# A minibinder against a DUF2247 family protein from Priestia

The surface we are looking at belongs to a DUF2247 family protein from Priestia. It is made largely of loops, which present tyrosines, a methionine and prolines, with acidic residues and leucines nearby. A minibinder of 71 residues covers it with two helices. Nothing here has been assayed: the structures and all effects on binding are a model's predictions.

The target sequence: MDLAENYINQSLRRLKQSNLSCDWKTMYVGYKLHIIKEAEVTQYAVEFLATHPKCENASIIELTWGDRDMDYERVLKDIVQELYGGEPIESSSVWEYEKRKWRFSILCDLDAEHKHSPQTLLHRIAEVYADFSYPEEMERFIYYMPPKENTELLDSEEENIVRLIRFFHQFLQKEQRDLDHI

The starting binder: MTPEEREAALEALRRAWEEQRAVIFEEDRRKVRAAAKELERGGPAGRERVERRLRAIDAKEESAVERFRAA

Backbone model:
Amino acid sequence: MDLAENYINQSLRRLKQSNLSCDWKTMYVGYKLHIIKEAEVTQYAVEFLATHPKCENASIIELTWGDRDMDYERVLKDIVQELYGGEPIESSSVWEYEKRKWRFSILCDLDAEHKHSPQTLLHRIAEVYADFSYPEEMERFIYYMPPKENTELLDSEEENIVRLIRFFHQFLQKEQRDLDHI
Amino acid sequence: MTPEEREAALEALRRAWEEQRAVIFEEDRRKVRAAAKELERGGPAGRERVERRLRAIDAKEESAVERFRAA
């Protein structure tokens, strides 16, 4: 496996490191959101069959072949239809829940990566905010959005950074409690 | 600091925040438009994704402006 494939596989690894539950709905949503790539889907299929030896699902087996010409979106859709009776519809509660799992894993990774650089962390968090279409629950700790309290407008730059990081960590703690874990 | 000086300082800070926010959303639009050629190769579905991204930016900016004016 070359270095490019290692970078492609980072999203699935981050999700697993966050101890979040992962199933075929998670993979479908992650693929549709362009968070994971074909190699990561094939990797998941291989691991799934290794841990489910009685599985004879033709679509899951097909994913393990890793054909570059395969329509991964259709095969994933077929799997979720066969296993769960339908795919997560965009903006549905199931879709939004799986999207939150991917978002959480990304934010946890950023928190760890930029532990010693809070200003950089806040800028990276704002990029995630935009990539996930500006979710209201993240607004409180976005550095360019207006503070909720007028007294917060008077904070120094350093006090503002500390306040926003505190709200970010509170948000992560809430997501940790609310999301399914292994 | 007098009450008038405090209010003037708060207004200046609110204006600075508004200006910074406008720059950020315009940068977000630029990123979406820069990616548009690749996204639009997916045909109507790709164009719809681009349009959805731009609408989300516009909606969030409008919401932030209205909240600022209400304060």

At the start, the binder's first helix runs from the target's Leu153 past Tyr144 to Tyr134, and its second helix returns by the target's Tyr134, Met145 and Glu139. Each trial makes one change to the best design so far, which we call the current lead, and is judged against it.

1. Asp28→Met, in the binder's first helix, is predicted to impair binding. The aspartate forms a hydrogen bond with the target's Tyr134, and methionine is a poor substitute for a carboxylate in that role. Losing the bond is a plausible cause, but the variant cannot be placed reliably on the target, so its contacts are unknown. We keep Asp28.

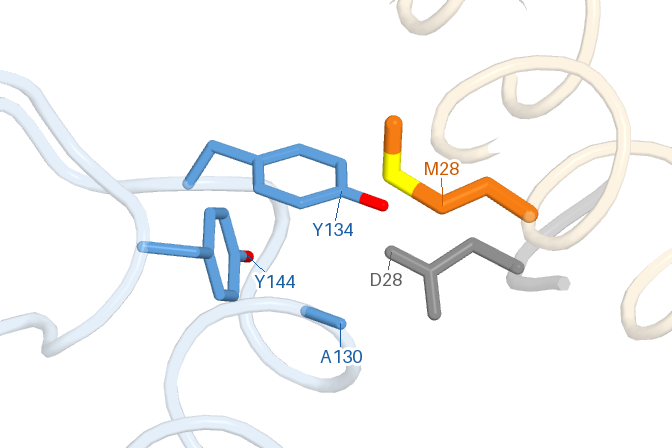
Asp28→Met, with the variant laid onto the earlier design's pose, shows the old side chain in gray, the new one in orange and the target's Ala130, Tyr134 and Tyr144 in blue. The close-ups each come from a single predicted structure, whose polar contacts are dashed; the description keeps to bonds found in a majority of the models.

2. Ile24→Leu, a turn earlier in the same helix, is disfavored by the calculation. Isoleucine rests against the target's Tyr144, while the leucine variant has no dependable modelled position. These side chains match in size and are similarly hydrophobic, so the place where the chain branches may matter. The starting design remains the current lead.

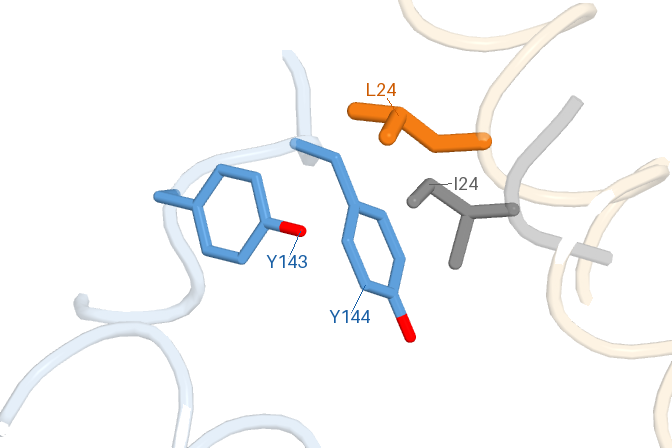
Ile24→Leu is shown beside the target's Tyr143 and Tyr144.

3. Ala71→Leu, at the binder's C-terminus just past the second helix, is predicted to improve binding. Alanine has no lasting contact with the target, whereas leucine reaches its Pro147, Asn150 and Leu153. Elsewhere, binder Arg67 gains contact with target Pro146, and binder Leu13 loses contact with target Leu153. The longer side chain probably helps by covering a largely nonpolar patch that a methyl group cannot reach. Leu71 joins the current lead.

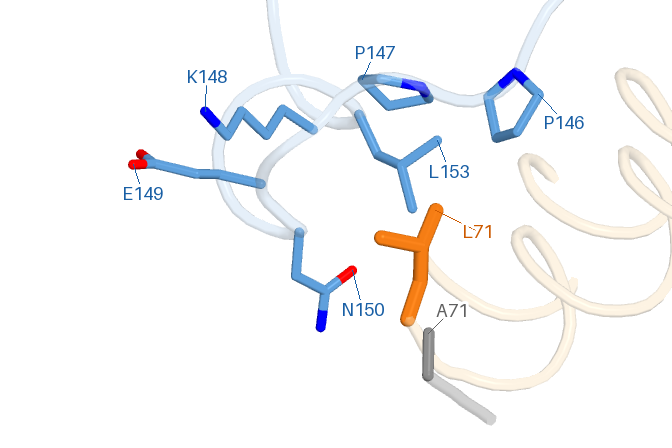
Ala71→Leu is shown with the target's stretch from Pro146 to Asn150, and Leu153.

4. Lys60→Arg, in the second helix, is predicted to destabilize the complex severely. Lysine lies against the target's Tyr134 and makes a salt bridge with its Glu139. Arginine keeps the positive charge, yet the model finds no trustworthy arrangement for the variant. Perhaps the broad, flat guanidinium group does not fit where lysine's slim chain and small amino group do. Lys60 stays.

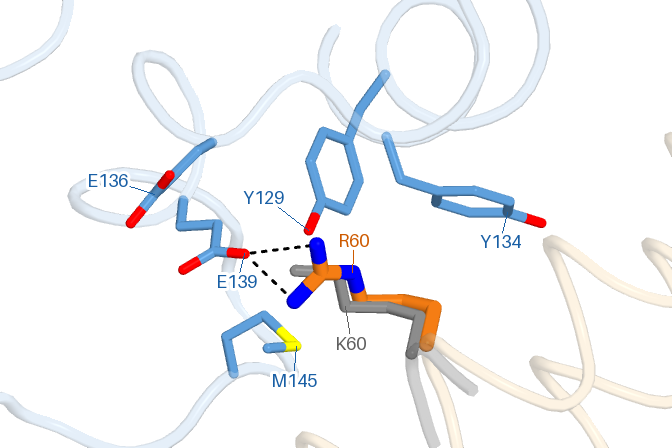
Lys60→Arg appears among the target's Tyr129, Tyr134, Glu136, Glu139 and Met145.

5. Ile24→Trp is expected to hurt binding. In the current lead, isoleucine touches the target's Tyr143 and Tyr144. Tryptophan keeps these partners, extends to the target's His123, Ala126 and Glu127, and hydrogen bonds to Tyr143. Farther off, binder Leu13 regains target Leu153, but binder Leu10 and Leu71 lose target Leu154 and Asn150, respectively. The large ring may shift how the binder sits, at a cost that its local gains do not repay. We keep isoleucine.

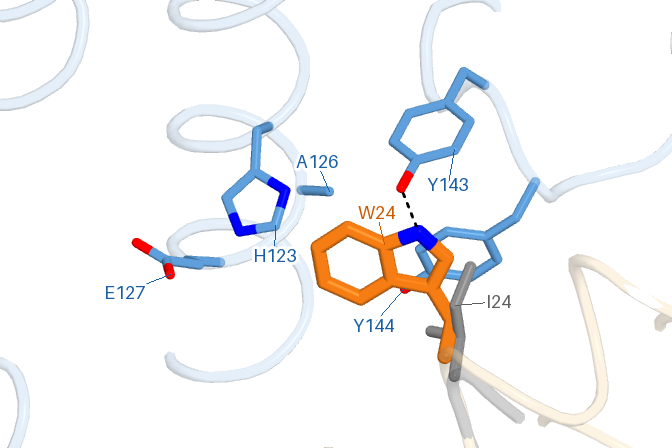
Ile24→Trp is shown with the target's His123, Ala126, Glu127, Tyr143 and Tyr144.

6. Ile24→Phe gives a much poorer predicted binder. Phenylalanine meets the target's Tyr143 and Tyr144 just as isoleucine does, and binder Phe25 gains contact with target Met145, so the contacts do not explain the drop. Nor does size alone, since the larger tryptophan costs less. Taken with leucine, these results suggest that the site prefers isoleucine's β-branched shape. The current lead is unchanged.

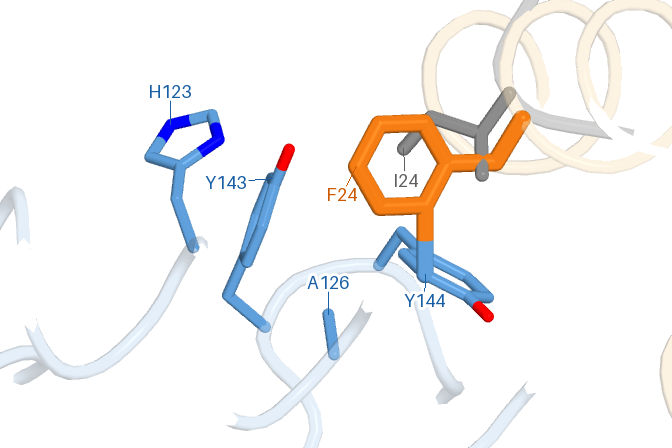
Ile24→Phe is drawn near the target's His123, Ala126, Tyr143 and Tyr144.

7. Arg21→Leu, in the first helix, is favored by the calculation. Arginine leans on the target's Tyr144 and hydrogen bonds to its backbone. Leucine keeps the packing and gives up the bond, while binder Gln20 loses contact with target Tyr143 and binder Leu71 with target Asn150. A compact nonpolar side chain may suit the tyrosine better than a long charged one, which is costly to hold still and to strip of water. Leu21 is carried forward along with Leu71.

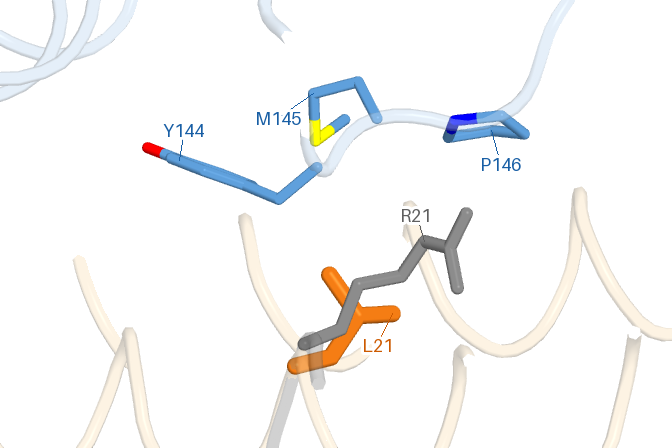
Arg21→Leu is shown beside the target's Tyr144, Met145 and Pro146.

8. Arg53→Ala, in the second helix, leaves predicted binding about the same. Arginine only grazes the target's Ala130 and Asp131, and alanine has no persistent partner. Binder Leu71 also picks up a contact with target Glu149. Position 53 seems to lie at the rim, where even a positive charge near an aspartate adds little. The current lead retains Arg53.

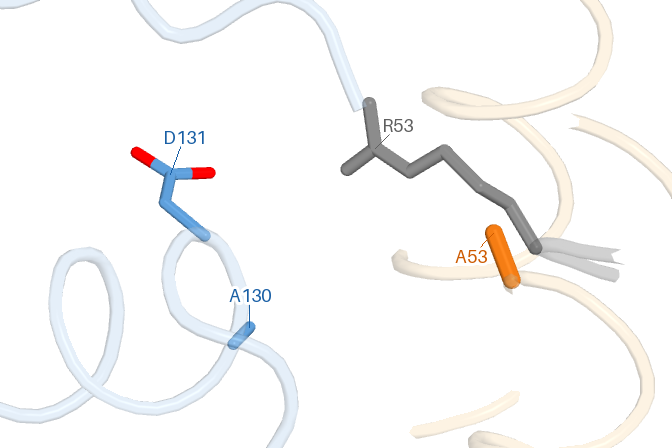
Arg53→Ala appears with the target's Ala130 and Asp131.

9. Leu21→Phe is predicted to impair binding. Both side chains sit against the target's Tyr144, so the contacts alone offer no explanation. We might expect one aromatic ring to welcome another, but that requires a suitable geometry, and the rigid phenyl group may adapt less well here than leucine. Leu21 stays.

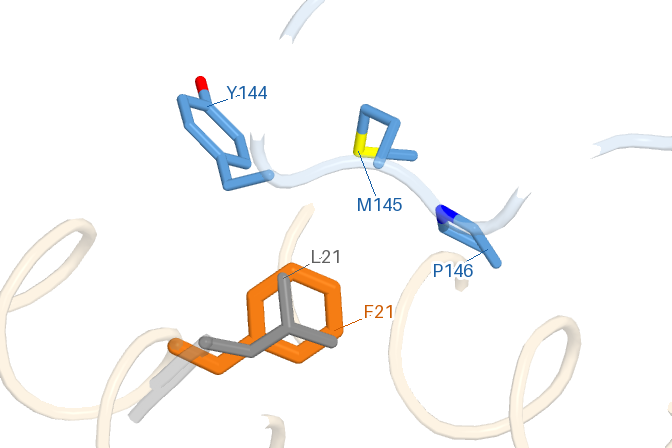
Leu21→Phe is drawn next to the target's Tyr144, Met145 and Pro146.

10. Leu71→His is disfavored by the calculation. In the current lead, leucine nestles against the target's Pro147 and Leu153, and its backbone hydrogen bonds to target Asn150. Histidine hydrogen bonds to Asn150 and to the backbone of Pro147, but the nonpolar packing is gone. At a chain end, where water probably competes for polar groups, that looks like a poor exchange. We keep Leu71.

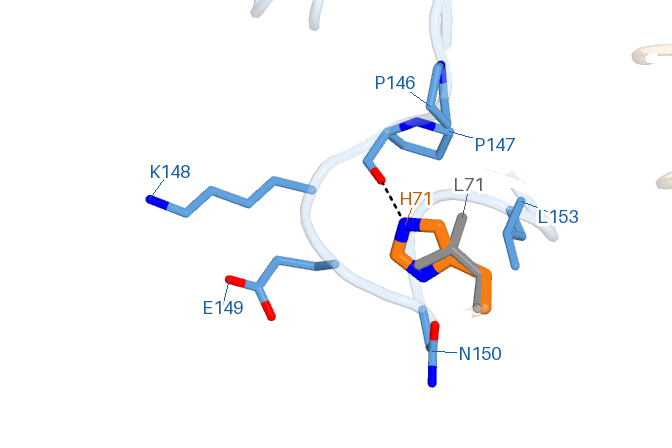
Leu71→His is shown with the target's Pro146 through Asn150, and Leu153.

11. Leu21→Tyr makes a poorer predicted binder. Tyrosine preserves the contact with target Tyr144 and adds a hydrogen bond to its backbone. Binder Lys31 gains a salt bridge with target Asp131 and binder Lys60 a hydrogen bond to target Tyr129, while binder Leu71 loses target Pro147. Arginine and tyrosine both bond to that backbone and both rank below leucine, which suggests that a compact nonpolar fit matters more here. The current lead stands.

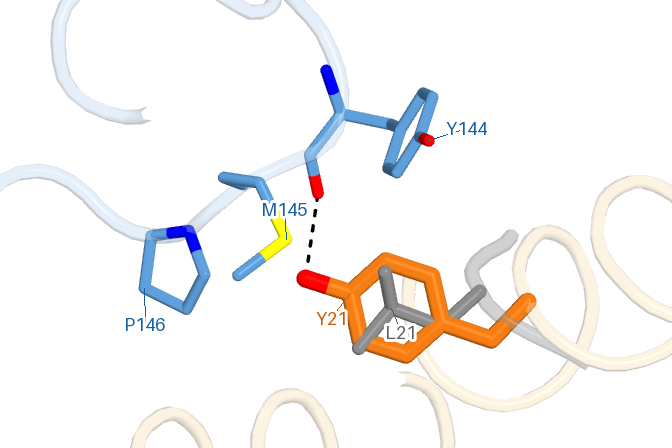
Leu21→Tyr appears beside the target's Tyr144, Met145 and Pro146.

12. Ala64→Lys, in the second helix, is expected to hurt binding badly. Alanine's methyl group sits against the target's Met145. With lysine, the binder's placement is too uncertain for us to read contacts. The likely difficulty is room: where a helix passes close to a nonpolar side chain, a long charged residue is hard to accommodate, even with acidic residues in the neighborhood. Ala64 stays.

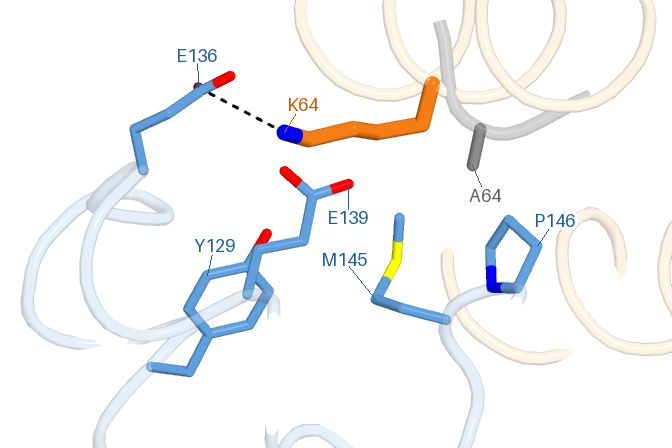
Ala64→Lys is shown among the target's Tyr129, Glu136, Glu139, Met145 and Pro146.

13. Leu21→Val makes no appreciable difference in the calculation. Leucine lies against the target's Tyr144, and the shorter valine merely brushes it. Extensive contact therefore seems unnecessary at this position, and leucine's advantage may come mostly from avoiding a charged or bulky aromatic group. The current lead keeps Leu21.

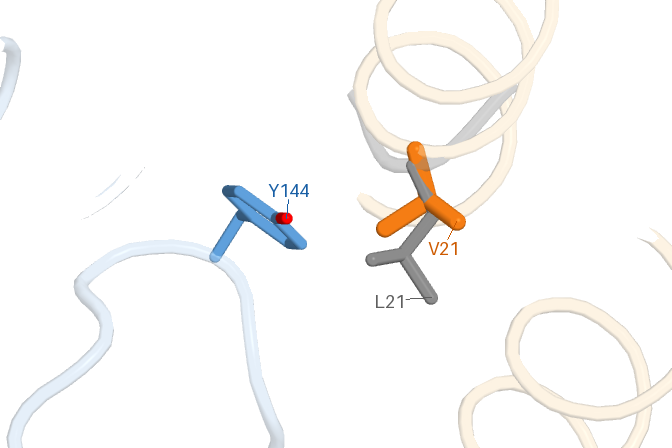
Leu21→Val is drawn with the target's Tyr144.

14. Leu10→Ile, early in the first helix, is predicted to be about neutral for binding. Leucine touches the target's Leu153 and Leu154, while isoleucine retains only Leu154. This end of the interface appears to tolerate a change in branching, unlike position 24, where exchanging the same two isomers carries a cost. Leu10 remains.

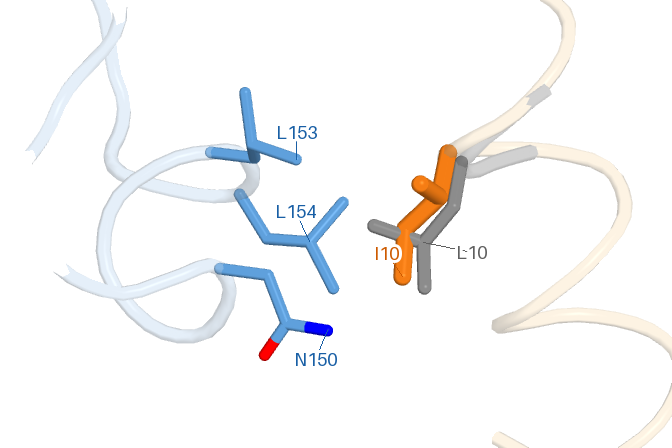
Leu10→Ile is shown near the target's Asn150, Leu153 and Leu154.

15. Phe68→Val, late in the second helix, is predicted to stabilize the complex. Both residues contact the target's Pro146, and the other difference is a loss, as binder Leu71 parts from target Pro147. The contacts do not account for the gain, though a smaller side chain might let the helix settle more comfortably against the proline. Val68 enters the current lead.

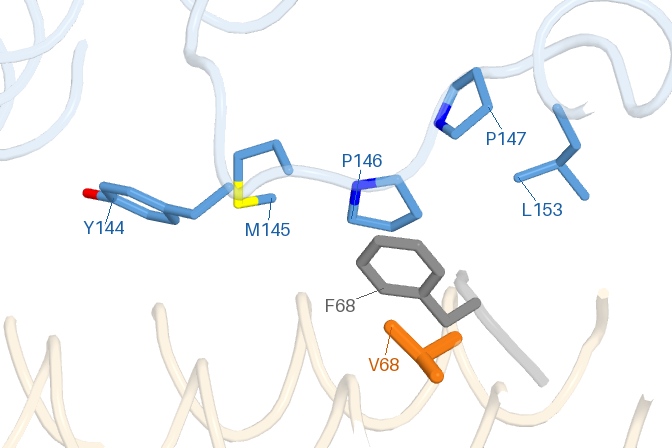
Phe68→Val appears with the target's Tyr144 through Pro147, and Leu153.

16. Phe25→Arg, in the first helix, is strongly disfavored by the calculation. Phenylalanine lies against the target's Tyr134 and Tyr144. Arginine reaches both and hydrogen bonds to Tyr144, while binder Gln20 gains contact with Tyr144 and binder Lys60 bonds to the backbone of Tyr134. However, binder Trp17 loses its hydrogen bond to the Tyr144 backbone, and binder Lys31 its salt bridge with target Glu127. Putting a charge into this aromatic cluster probably carries a desolvation cost and disturbs the surrounding interactions. We keep Phe25.

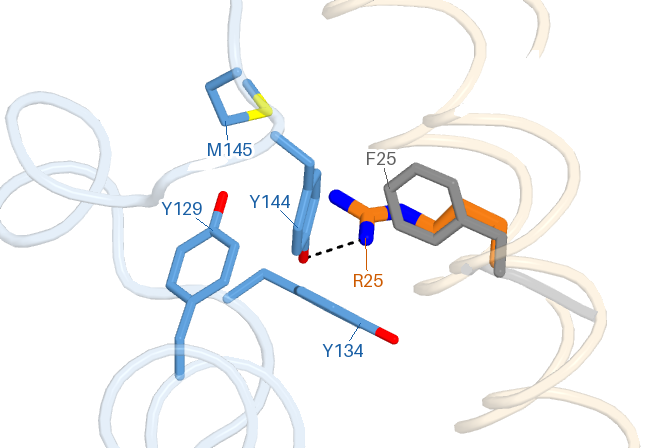
Phe25→Arg is shown among the target's Tyr129, Tyr134, Tyr144 and Met145.

The best design overall combines Arg21→Leu, Phe68→Val and Ala71→Leu. It is a far better predicted binder than the starting design, and its interface is modelled with confidence.

Its sequence: MTPEEREAALEALRRAWEEQLAVIFEEDRRKVRAAAKELERGGPAGRERVERRLRAIDAKEESAVERVRAL

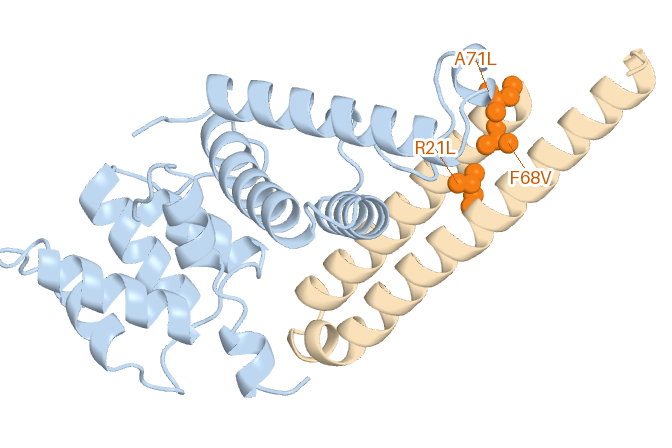
The whole final complex has the target in pale blue and the binder in pale orange, with the side chains that differ from the start as orange spheres.

So what does this target want from a binder? The predictions favor closely fitted nonpolar side chains over its loop tyrosines. Binder Ile24 meets target Tyr143 and Tyr144, and is preferred to leucine, phenylalanine and tryptophan. Binder Phe25 spans target Tyr134 and Tyr144. Binder Trp17 bonds to the Tyr144 backbone and covers target Pro146, Pro147 and Leu153, and binder Ile57 rests on Tyr134, although neither of these positions is varied here.

Around that core, the predictions favor particular polar partners: an aspartate at binder position 28 for target Tyr134, and a lysine at 60 for target Tyr134 and Glu139. Binder Lys31 and Arg67, also untested, add salt bridges to target Glu127 and Glu139, respectively. Along the target's stretch from Tyr144 to Leu153, the preference is for aliphatic residues on the binder: leucine or valine at 21, alanine at 64, valine at 68 and leucine at 71. Positions 10 and 53 tolerate the changes tried.

The predictions argue most strongly against arginine at 25 or 60, lysine at 64 and phenylalanine at 24. They also discourage aromatic rings at 21, methionine at 28, and trading the nonpolar packing at 71 for hydrogen bonds. On this surface, they favor a side chain of suitable shape over one that simply touches more of the target.